The starting design is a 65-residue minibinder that lays two helices against a winged helix-turn-helix transcriptional regulator from Pseudomonadota. The structures and binding effects described here are all model predictions, and experiments might show something different.

Target sequence: MAARASNEDGIDCGAVAVCTCLGLRRVGRMATQIFDTHLQPAGLTTGQFGLLTQIYANSAAGSPLTMKALSNAVGMDPTTLNRTLKPLESESLIRTAQDANDRRARCIRITAAGKKRLARAMPMWRAADEEFRRTVGADTKLLLTGLLGLATQKLRKSE

Starting design: MTEEEKSLVRLIRIAQNFIKAFKKELKASPGEGESERSAQNNLDFFQAELKITQEELAAARAANS

Modelled complex:
Amino acid sequence: MAARASNEDGIDCGAVAVCTCLGLRRVGRMATQIFDTHLQPAGLTTGQFGLLTQIYANSAAGSPLTMKALSNAVGMDPTTLNRTLKPLESESLIRTAQDANDRRARCIRITAAGKKRLARAMPMWRAADEEFRRTVGADTKLLLTGLLGLATQKLRKSE
Amino acid sequence: MTEEEKSLVRLIRIAQNFIKAFKKELKASPGEGESERSAQNNLDFFQAELKITQEELAAARAANS
């Protein structure tokens, strides 16, 4: 079977144009631009908002959140996660400390200031979500939500 | 059927399909920690979406009858 179906160099640009991975990255960047614009008055990027939301959810449940658990929950490597958390810690929106039961583990908590920032950002996030819905259509948005959830489940299962 | 009603029916169908899919995921991975929590969160989301959309469809049908 010829790897050069489209030209002599064996490069099939048509097949690559519909690559799932490249498509996910492209849509992710485009959606992030919408959400970042709406979140800017709260002083948060989309990534920071997502991290604060995850940390808040674990603090509300009363459980300390380790760096490892957060890394797994958001799908972010530890080095990138640590770098992304630094501005949030610098603004006192989160606090880190050594785990009392494991000195090698760092635990992360949201602060009162972080909760206030997150609460202020919530209506801005809702406006971004609604703009995304209007832009891509309700059907497309709901399909994306479900398909992204299923893909995440299946990718995690290969652990 | 109006365009609004047609759109709501499509959304209901989408939600029902994902409810079925996430129920299947939960059965395949019981007690898997983050995977179980994530699948349950998705199931809860789509069940809520289904309920809301069904109520919207009923209201749209009442207004158009």
């Amino acid at each position: 079977m010829a790897a050069r179906a489209s030209n002599e160099d064996g490069i099939d640009c048509g097949a690559v144009a519909v690559c799932t991975c490249l498509g996910l990255r492209r849509v992710g960047r485009m959606a992030t631009q919408i959400f970042d614009t709406h979140l800017q008055p709260a002083g948060l990027t989309t990534g920071q908002f997502g991290l604060l939301t995850q940390i808040y959810a674990n603090s509300a449940a009363g459980s300390p959140l380790t760096m490892k658990a957060l890394s797994n929950a958001v799908g972010m490597d530890p080095t990138t996660l640590n770098r992304t958390l630094k501005p949030l810690e610098s603004e006192s929106l989160i606090r880190t400390a050594q785990d009392a039961n494991d000195r090698r583990a760092r635990c992360i908590r949201i602060t009162a200031a972080g909760k206030k920032r997150l609460a202020r950002a919530m209506p801005m996030w809702r406006a971004a979500d609604e703009e995304f819905r209007r832009t891509v259509g309700a059907d497309t948005k709901l399909l994306l939500t479900g398909l992204l959830g299923l893909a995440t489940q299946k990718l995690r299962k290969s652990e | 059927m109006t365009e609004e009603e047609k759109s709501l029916v499509r959304l209901i169908r989408i939600a029902q399909n994902f409810i079925k899919a996430f129920k299947k995921e939960l059965k395949a991975s019981p007690g898997e920690g983050e995977s179980e929590r994530s699948a349950q969160n998705n199931l809860d989301f789509f069940q809520a979406e289904l309920k809301i959309t069904q109520e919207e469809l009923a209201a749209a049908r009442a207004a158009n009858s």

The binder sits on a helical stretch of the target. From binder helix 1, L11, I14, F18, A21 and F22 cover a mostly nonpolar strip that includes target L142, L143, G146, L147, G149 and L150. Salt bridges flank it, joining binder R10 to target D139 and binder E25 to target K154. From helix 2, F45 and F46 rest against target L142 and T145, while S35 and S38 hydrogen-bond to target Q153. Each design below edits the binder and is compared with the current lead, initially the starting design.

The first design combines A21→L and Q47→K. In helix 1, A21 lies against target L150, while Q47 in helix 2 has no lasting contact with the target. Predicted binding is reduced. L21 only grazes L150, which binder E25 now touches, and K47 stays off the interface. The branched leucine may fit this edge poorly, though the two edits cannot be separated.

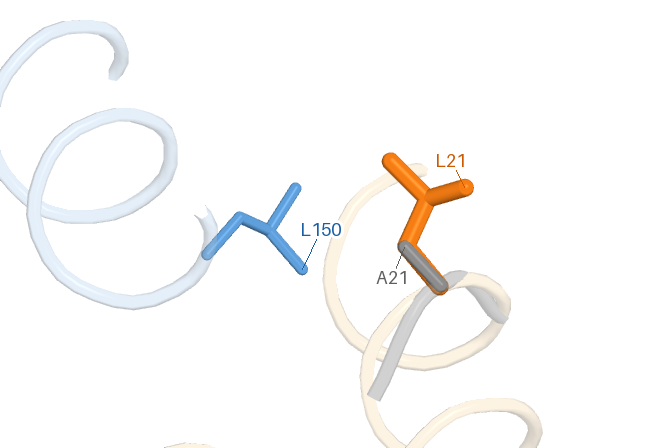
A21→L beside target L150, with the old side chain in gray, the new one in orange and target residues in blue. Each close-up shows one of several predicted models, with close polar atoms joined by dashes; only those that persist from model to model count as bonds in the text.

F18→Y and F46→Y each add a hydroxyl to an interface ring. F18 covers target L143, G146, L147 and L150, and F46 covers L142, T145 and G146. This design underperforms in silico. Both tyrosines hydrogen-bond to the target backbone, but Y46 and binder F45 lose touch with T145, and binder S38 loses its bond to Q153. The new bonds probably fail to repay the cost of burying polar groups against a helix whose backbone is already satisfied.

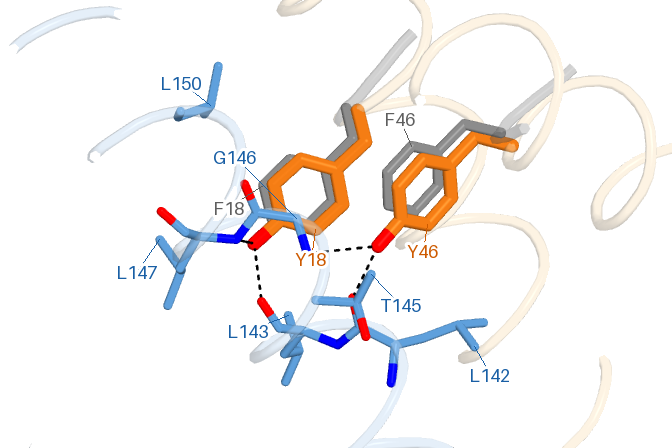
F18→Y and F46→Y with target L142, L143, T145, G146, L147 and L150.

Next come F22→Y, at a ring lying over target G149 and L150, and A39→M, at a helix 2 residue that just reaches target Q153. Predicted binding is essentially unchanged. Y22 keeps the ring contacts and hydrogen-bonds to the backbone of G146 and L150, while M39 leans on Q153. Binder S35 trades its backbone bond to Q153 for a side-chain one, and S38 loses its bond, so gains and losses may cancel.

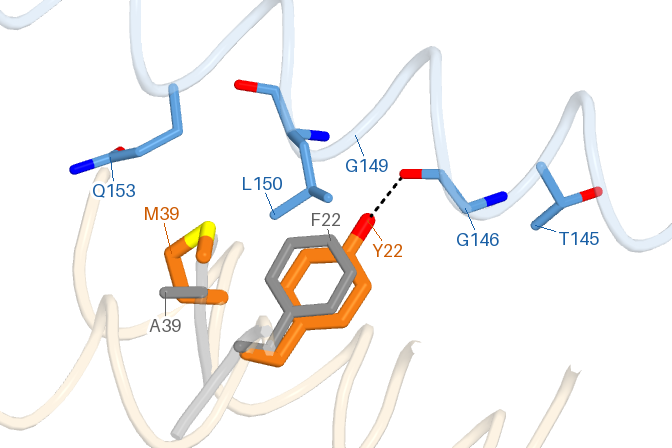
F22→Y and A39→M with target T145, G146, G149, L150 and Q153.

Another design pairs F18→Y, in the middle of the nonpolar strip, with A39→H, at the fringe of target Q153. The modelled interaction gets much weaker, and the binder has no reliable placement from which to read contacts. Both designs with Y18 fall behind, which suggests the hydroxyl is unwelcome, but the bulky histidine may contribute.

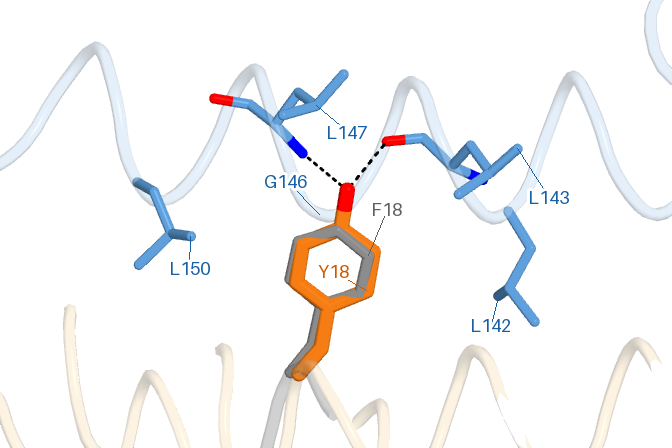
F18→Y with target L142, L143, G146, L147 and L150.

E25→Y replaces the salt-bridge partner of target K154, and E34→Q neutralizes a helix 2 residue in faint contact with target A73 and R156. The design is predicted to bind more weakly. Y25 lies against Q153 and hydrogen-bonds to it, Q34 settles against A73, and binder S38 switches from Q153 to R156. Removing negative charge beside a basic part of the target is a likely cause.

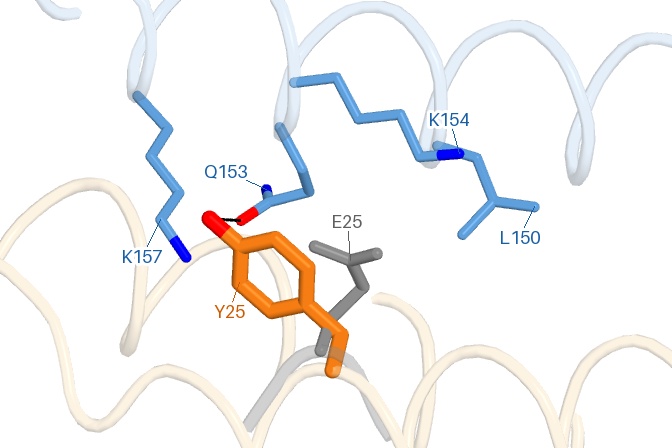
E25→Y with target L150, Q153, K154 and K157.

I14→F and F18→D both alter the nonpolar face of helix 1, where I14 touches target D139, L142 and L143 and F18 sits among L143, G146, L147 and L150. The pair is predicted to destabilize the complex severely, and no dependable binding mode emerges. Aspartate would put a charge among leucines, probably at high cost, and the larger F14 could add crowding.

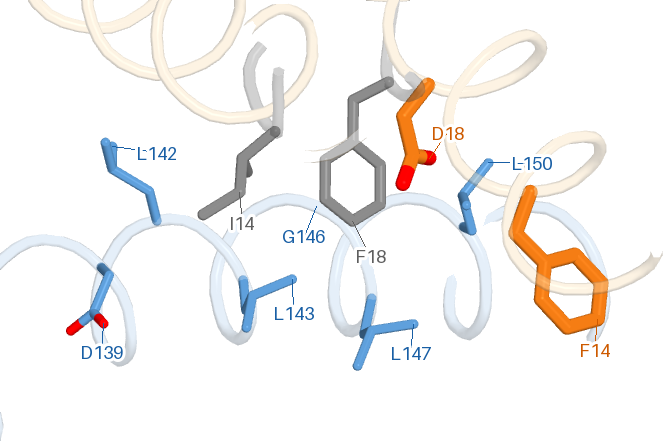
I14→F and F18→D with target D139, L142, L143, G146, L147 and L150.

E32→D edits a loop residue that stays clear of the target, and S35→L edits a helix 2 residue whose backbone hydrogen-bonds to target Q153. Predicted binding is improved, and this design becomes the current lead, with both edits carried forward. L35 keeps the backbone bond and nestles against Q153, R156 and K157, while D32 remains out of contact. The leucine is the likelier contributor, since the carbon stems of long polar side chains offer nonpolar surface that serine is too small to cover.

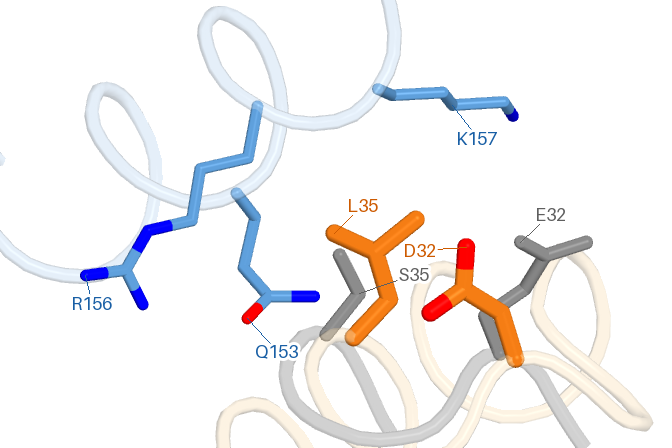
S35→L and E32→D with target Q153, R156 and K157.

Further along helix 2, F45→L and E49→V change a ring resting on target L142 and T145 and a glutamate that brushes L142. The design underperforms badly in silico, with no trustworthy docked arrangement. Leucine may be unable to fill the ring's space, and valine is a poor helix former, so either edit could be responsible.

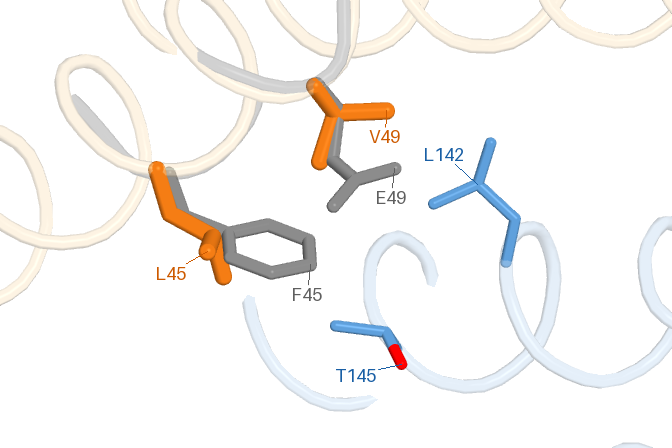
F45→L and E49→V, overlaid on the current lead's pose, with target L142 and T145.

A39→S and N42→H alter helix 2 residues with only light contacts, A39 to target Q153 and N42 to T145 and G149. The modelled interaction gets weaker. S39 hydrogen-bonds to Q153, H42 meets G149, and binder E25 gains a salt bridge to K157. A bridge that the current lead makes between binder E34 and target R156 disappears. That loss may matter, but the contacts give no clear explanation.

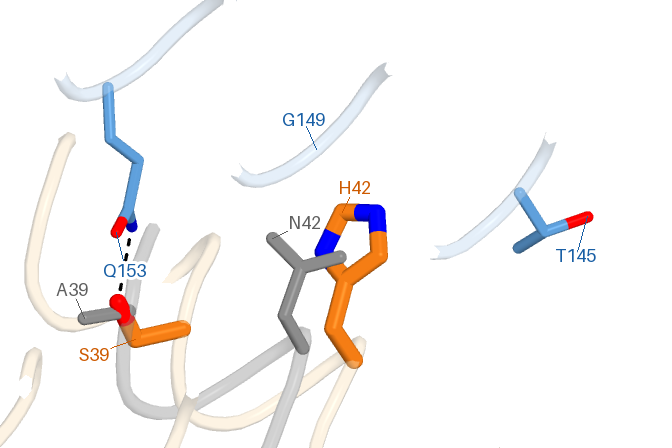
A39→S and N42→H with target T145, G149 and Q153.

A39→R puts a long, positive side chain where alanine skims target Q153, and E49→D shortens the glutamate at the edge of target L142. Predicted binding is sharply reduced, and the binder's position becomes uncertain. Arginine might be repelled by the nearby target K157, while aspartate could make helix 2 less stable.

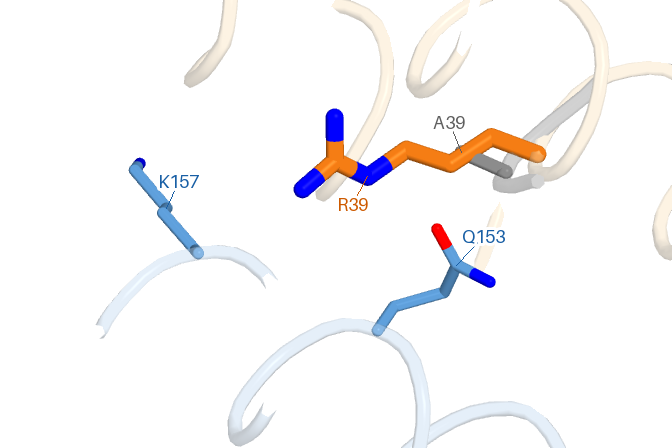
A39→R with target Q153 and K157.

L11→E and E25→W act at opposite ends of helix 1. L11 contacts target A138, D139 and L142, while E25 touches L150 and Q153 and pairs with K154. This design is predicted to bind far more weakly, and no convincing complex forms in the model. Both edits plausibly hurt, as one brings an acid up to D139 and the other takes an acid away from K154.

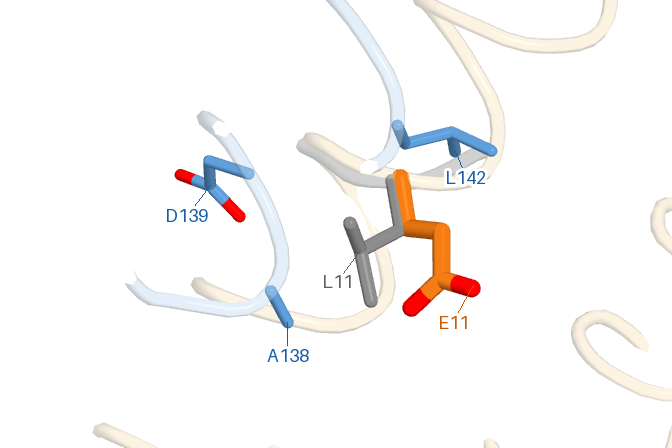
L11→E, overlaid on the current lead's pose, with target A138, D139 and L142.

A21→E changes the alanine against target L150, and N42→Y enlarges the residue that only just meets target T145 and G149. The design outperforms the current lead in silico and takes its place, so both edits are kept. E21 still contacts L150, and Y42 lies across T145 and G149. Glycine leaves room for a broad ring, and tyrosine spans both residues where histidine engaged only G149. Glutamate may also suit this edge, near the target's lysines, better than leucine, though neither edit is tested alone.

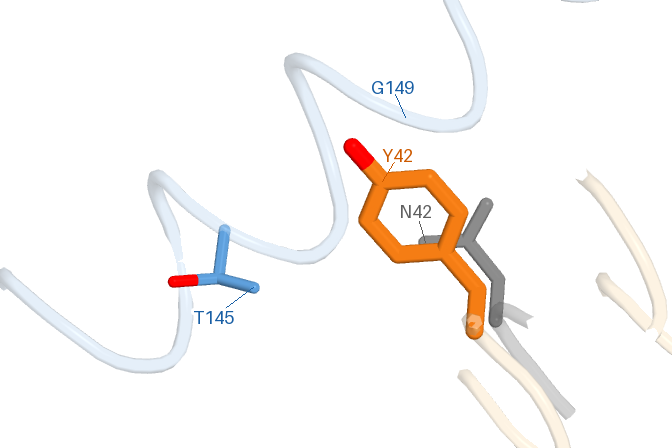
N42→Y with target T145 and G149.

Around the end of helix 1, A28→Q lengthens a residue that grazes target K157, and P30→K changes a loop residue away from the interface. Predicted binding stays about the same. Q28 hydrogen-bonds to K157, K30 finds no steady partner, and binder E34 loses its bridge to R156. One peripheral polar contact seems to have been traded for another.

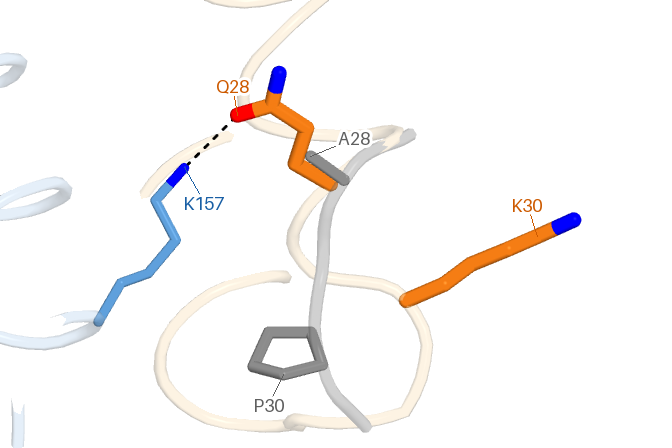
A28→Q and P30→K with target K157.

A39→M returns at the margin of target Q153, now with F45→Y at the ring over target L142 and T145. Together they are predicted to destabilize the complex. Y45 keeps the ring's contacts, M39 presses against Q153, and binder F22 gains contact with G146. However, binder L35 loses its backbone bond to Q153 and its contact with K157, and the E34 bridge to R156 breaks. Methionine, tolerated earlier alongside S35, may crowd the larger L35.

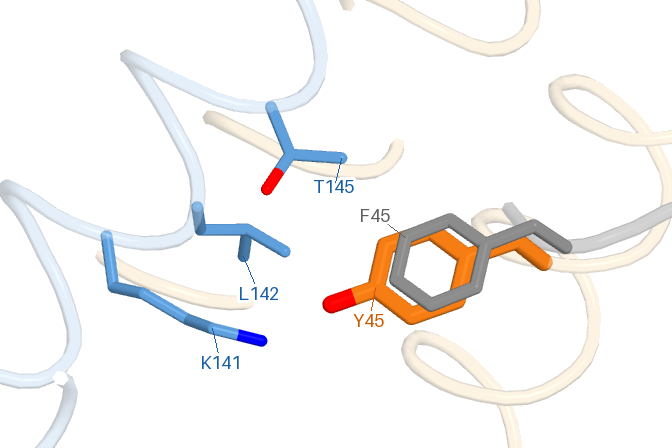
F45→Y with target K141, L142 and T145.

F45→Y, at the same ring over L142 and T145, is also combined with E25→T. In the current lead, E25 lies against target Q153 and forms salt bridges with K154 and K157. The design underperforms in silico. Y45 again holds its contacts, and T25 touches and hydrogen-bonds to Q153, but it cannot replace the bridges. Binder L35 and S38 lose their bonds to Q153, and L35 leaves R156. The missing charge is the likeliest cause.

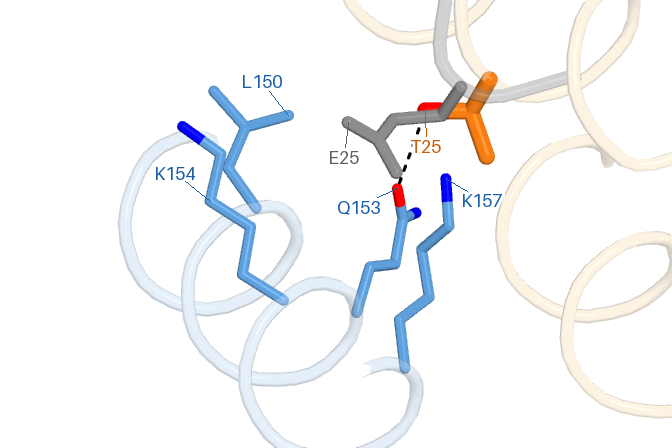
E25→T with target L150, Q153, K154 and K157.

Pairing E25→T with A28→Q alters both the glutamate that bridges target K154 and K157 and the alanine just within reach of K157. Predicted binding is reduced. T25 bonds to Q153, Q28 hardly meets K157, and binder L35 and S38 suffer the same losses as in the previous design. The repeated pattern points to the threonine, especially as Q28 was tolerated with E25 present.

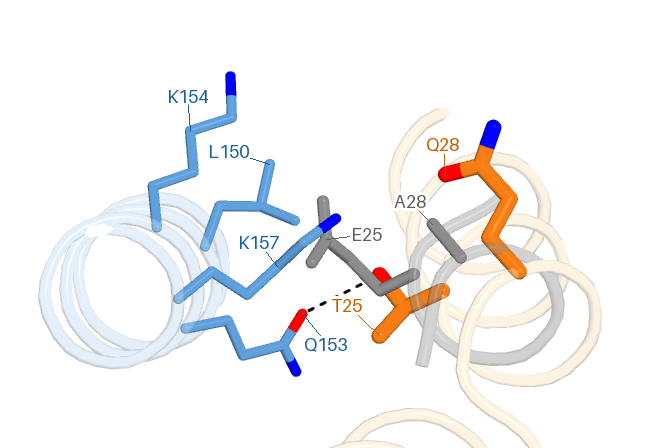
E25→T and A28→Q with target L150, Q153, K154 and K157.

Another design joins F45→Y, over target L142 and T145, to T53→S, at a helix 2 position with no consistent target contact. There is no appreciable change in predicted binding. Y45 covers the same residues as phenylalanine, and S53 stays off the target. The hydroxyl appears tolerable here, which suggests that the earlier setbacks with Y45 owed more to the accompanying edits.

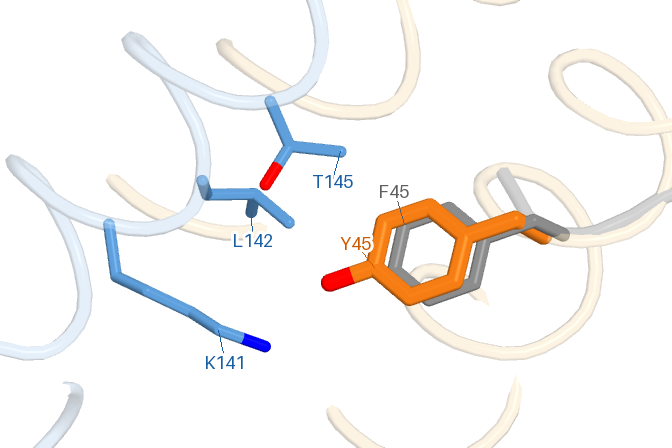
F45→Y with target K141, L142 and T145.

F22→L and A28→G shrink two helix 1 residues, the ring over target G149 and L150 and the alanine that brushes K157. The modelled interaction gets much weaker. L22 reaches L150 but not G149, and G28 has no stable contact. Binder E25 gains a backbone bond to K157 and A39 settles against Q153, but E34 loses its bridge to R156 and S38 its bond to Q153. Leucine probably leaves the space over G149 unfilled, and glycine may loosen the helix end.

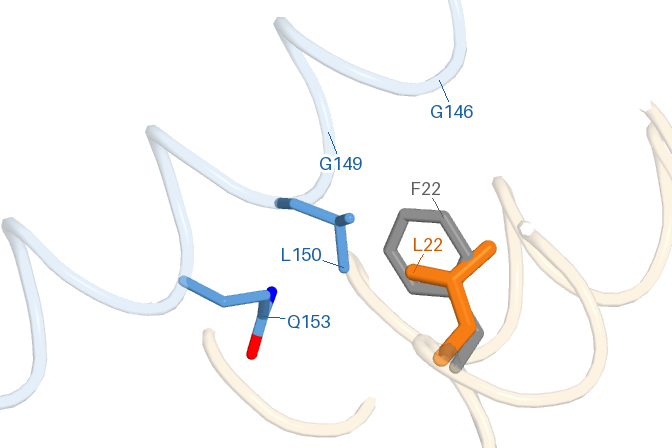
F22→L with target G146, G149, L150 and Q153.

The best design overall carries A21→E, E32→D, S35→L and N42→Y. It far outperforms the starting design in silico, and its interface is predicted with confidence.

Final design: MTEEEKSLVRLIRIAQNFIKEFKKELKASPGDGELERSAQNYLDFFQAELKITQEELAAARAANS

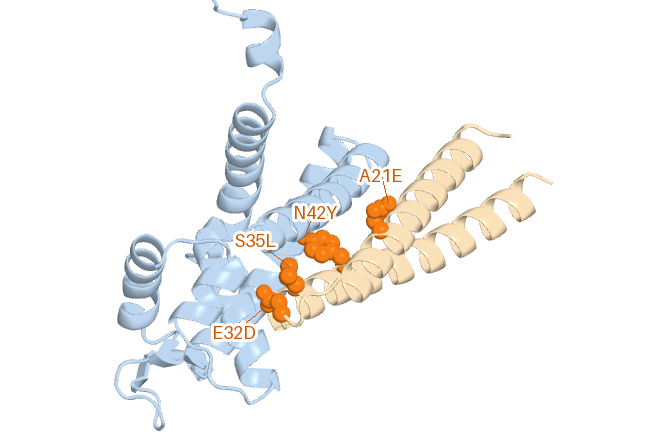
The final complex, with the target in pale blue, the binder in pale orange and the side chains that differ from the start as orange spheres.

Against this target, the predictions favor a nonpolar center built from binder L11, I14, F18, F22, F45 and F46, covering the target's leucines and the open surface at G146 and G149. Phenylalanine is preferred at 18 and 46, while 22 and 45 appear to need a ring but tolerate tyrosine. Y42 extends the cover over target T145 and G149, and L35 adds contact along Q153, R156 and K157. At the rim, the favored design matches charges, with binder R10 facing target D139, E25 facing K154 and K157, and E34 facing R156. Binder S38 hydrogen-bonds to Q153, and E21 rests against L150.

Because the edits come in pairs, individual assignments remain inferences. The predictions argue against putting charges in the nonpolar strip, shrinking its rings, giving up the acid at 25, or placing bulky or positive residues at 39. They also give little reason to chase extra hydrogen bonds at the expense of existing packing and salt bridges.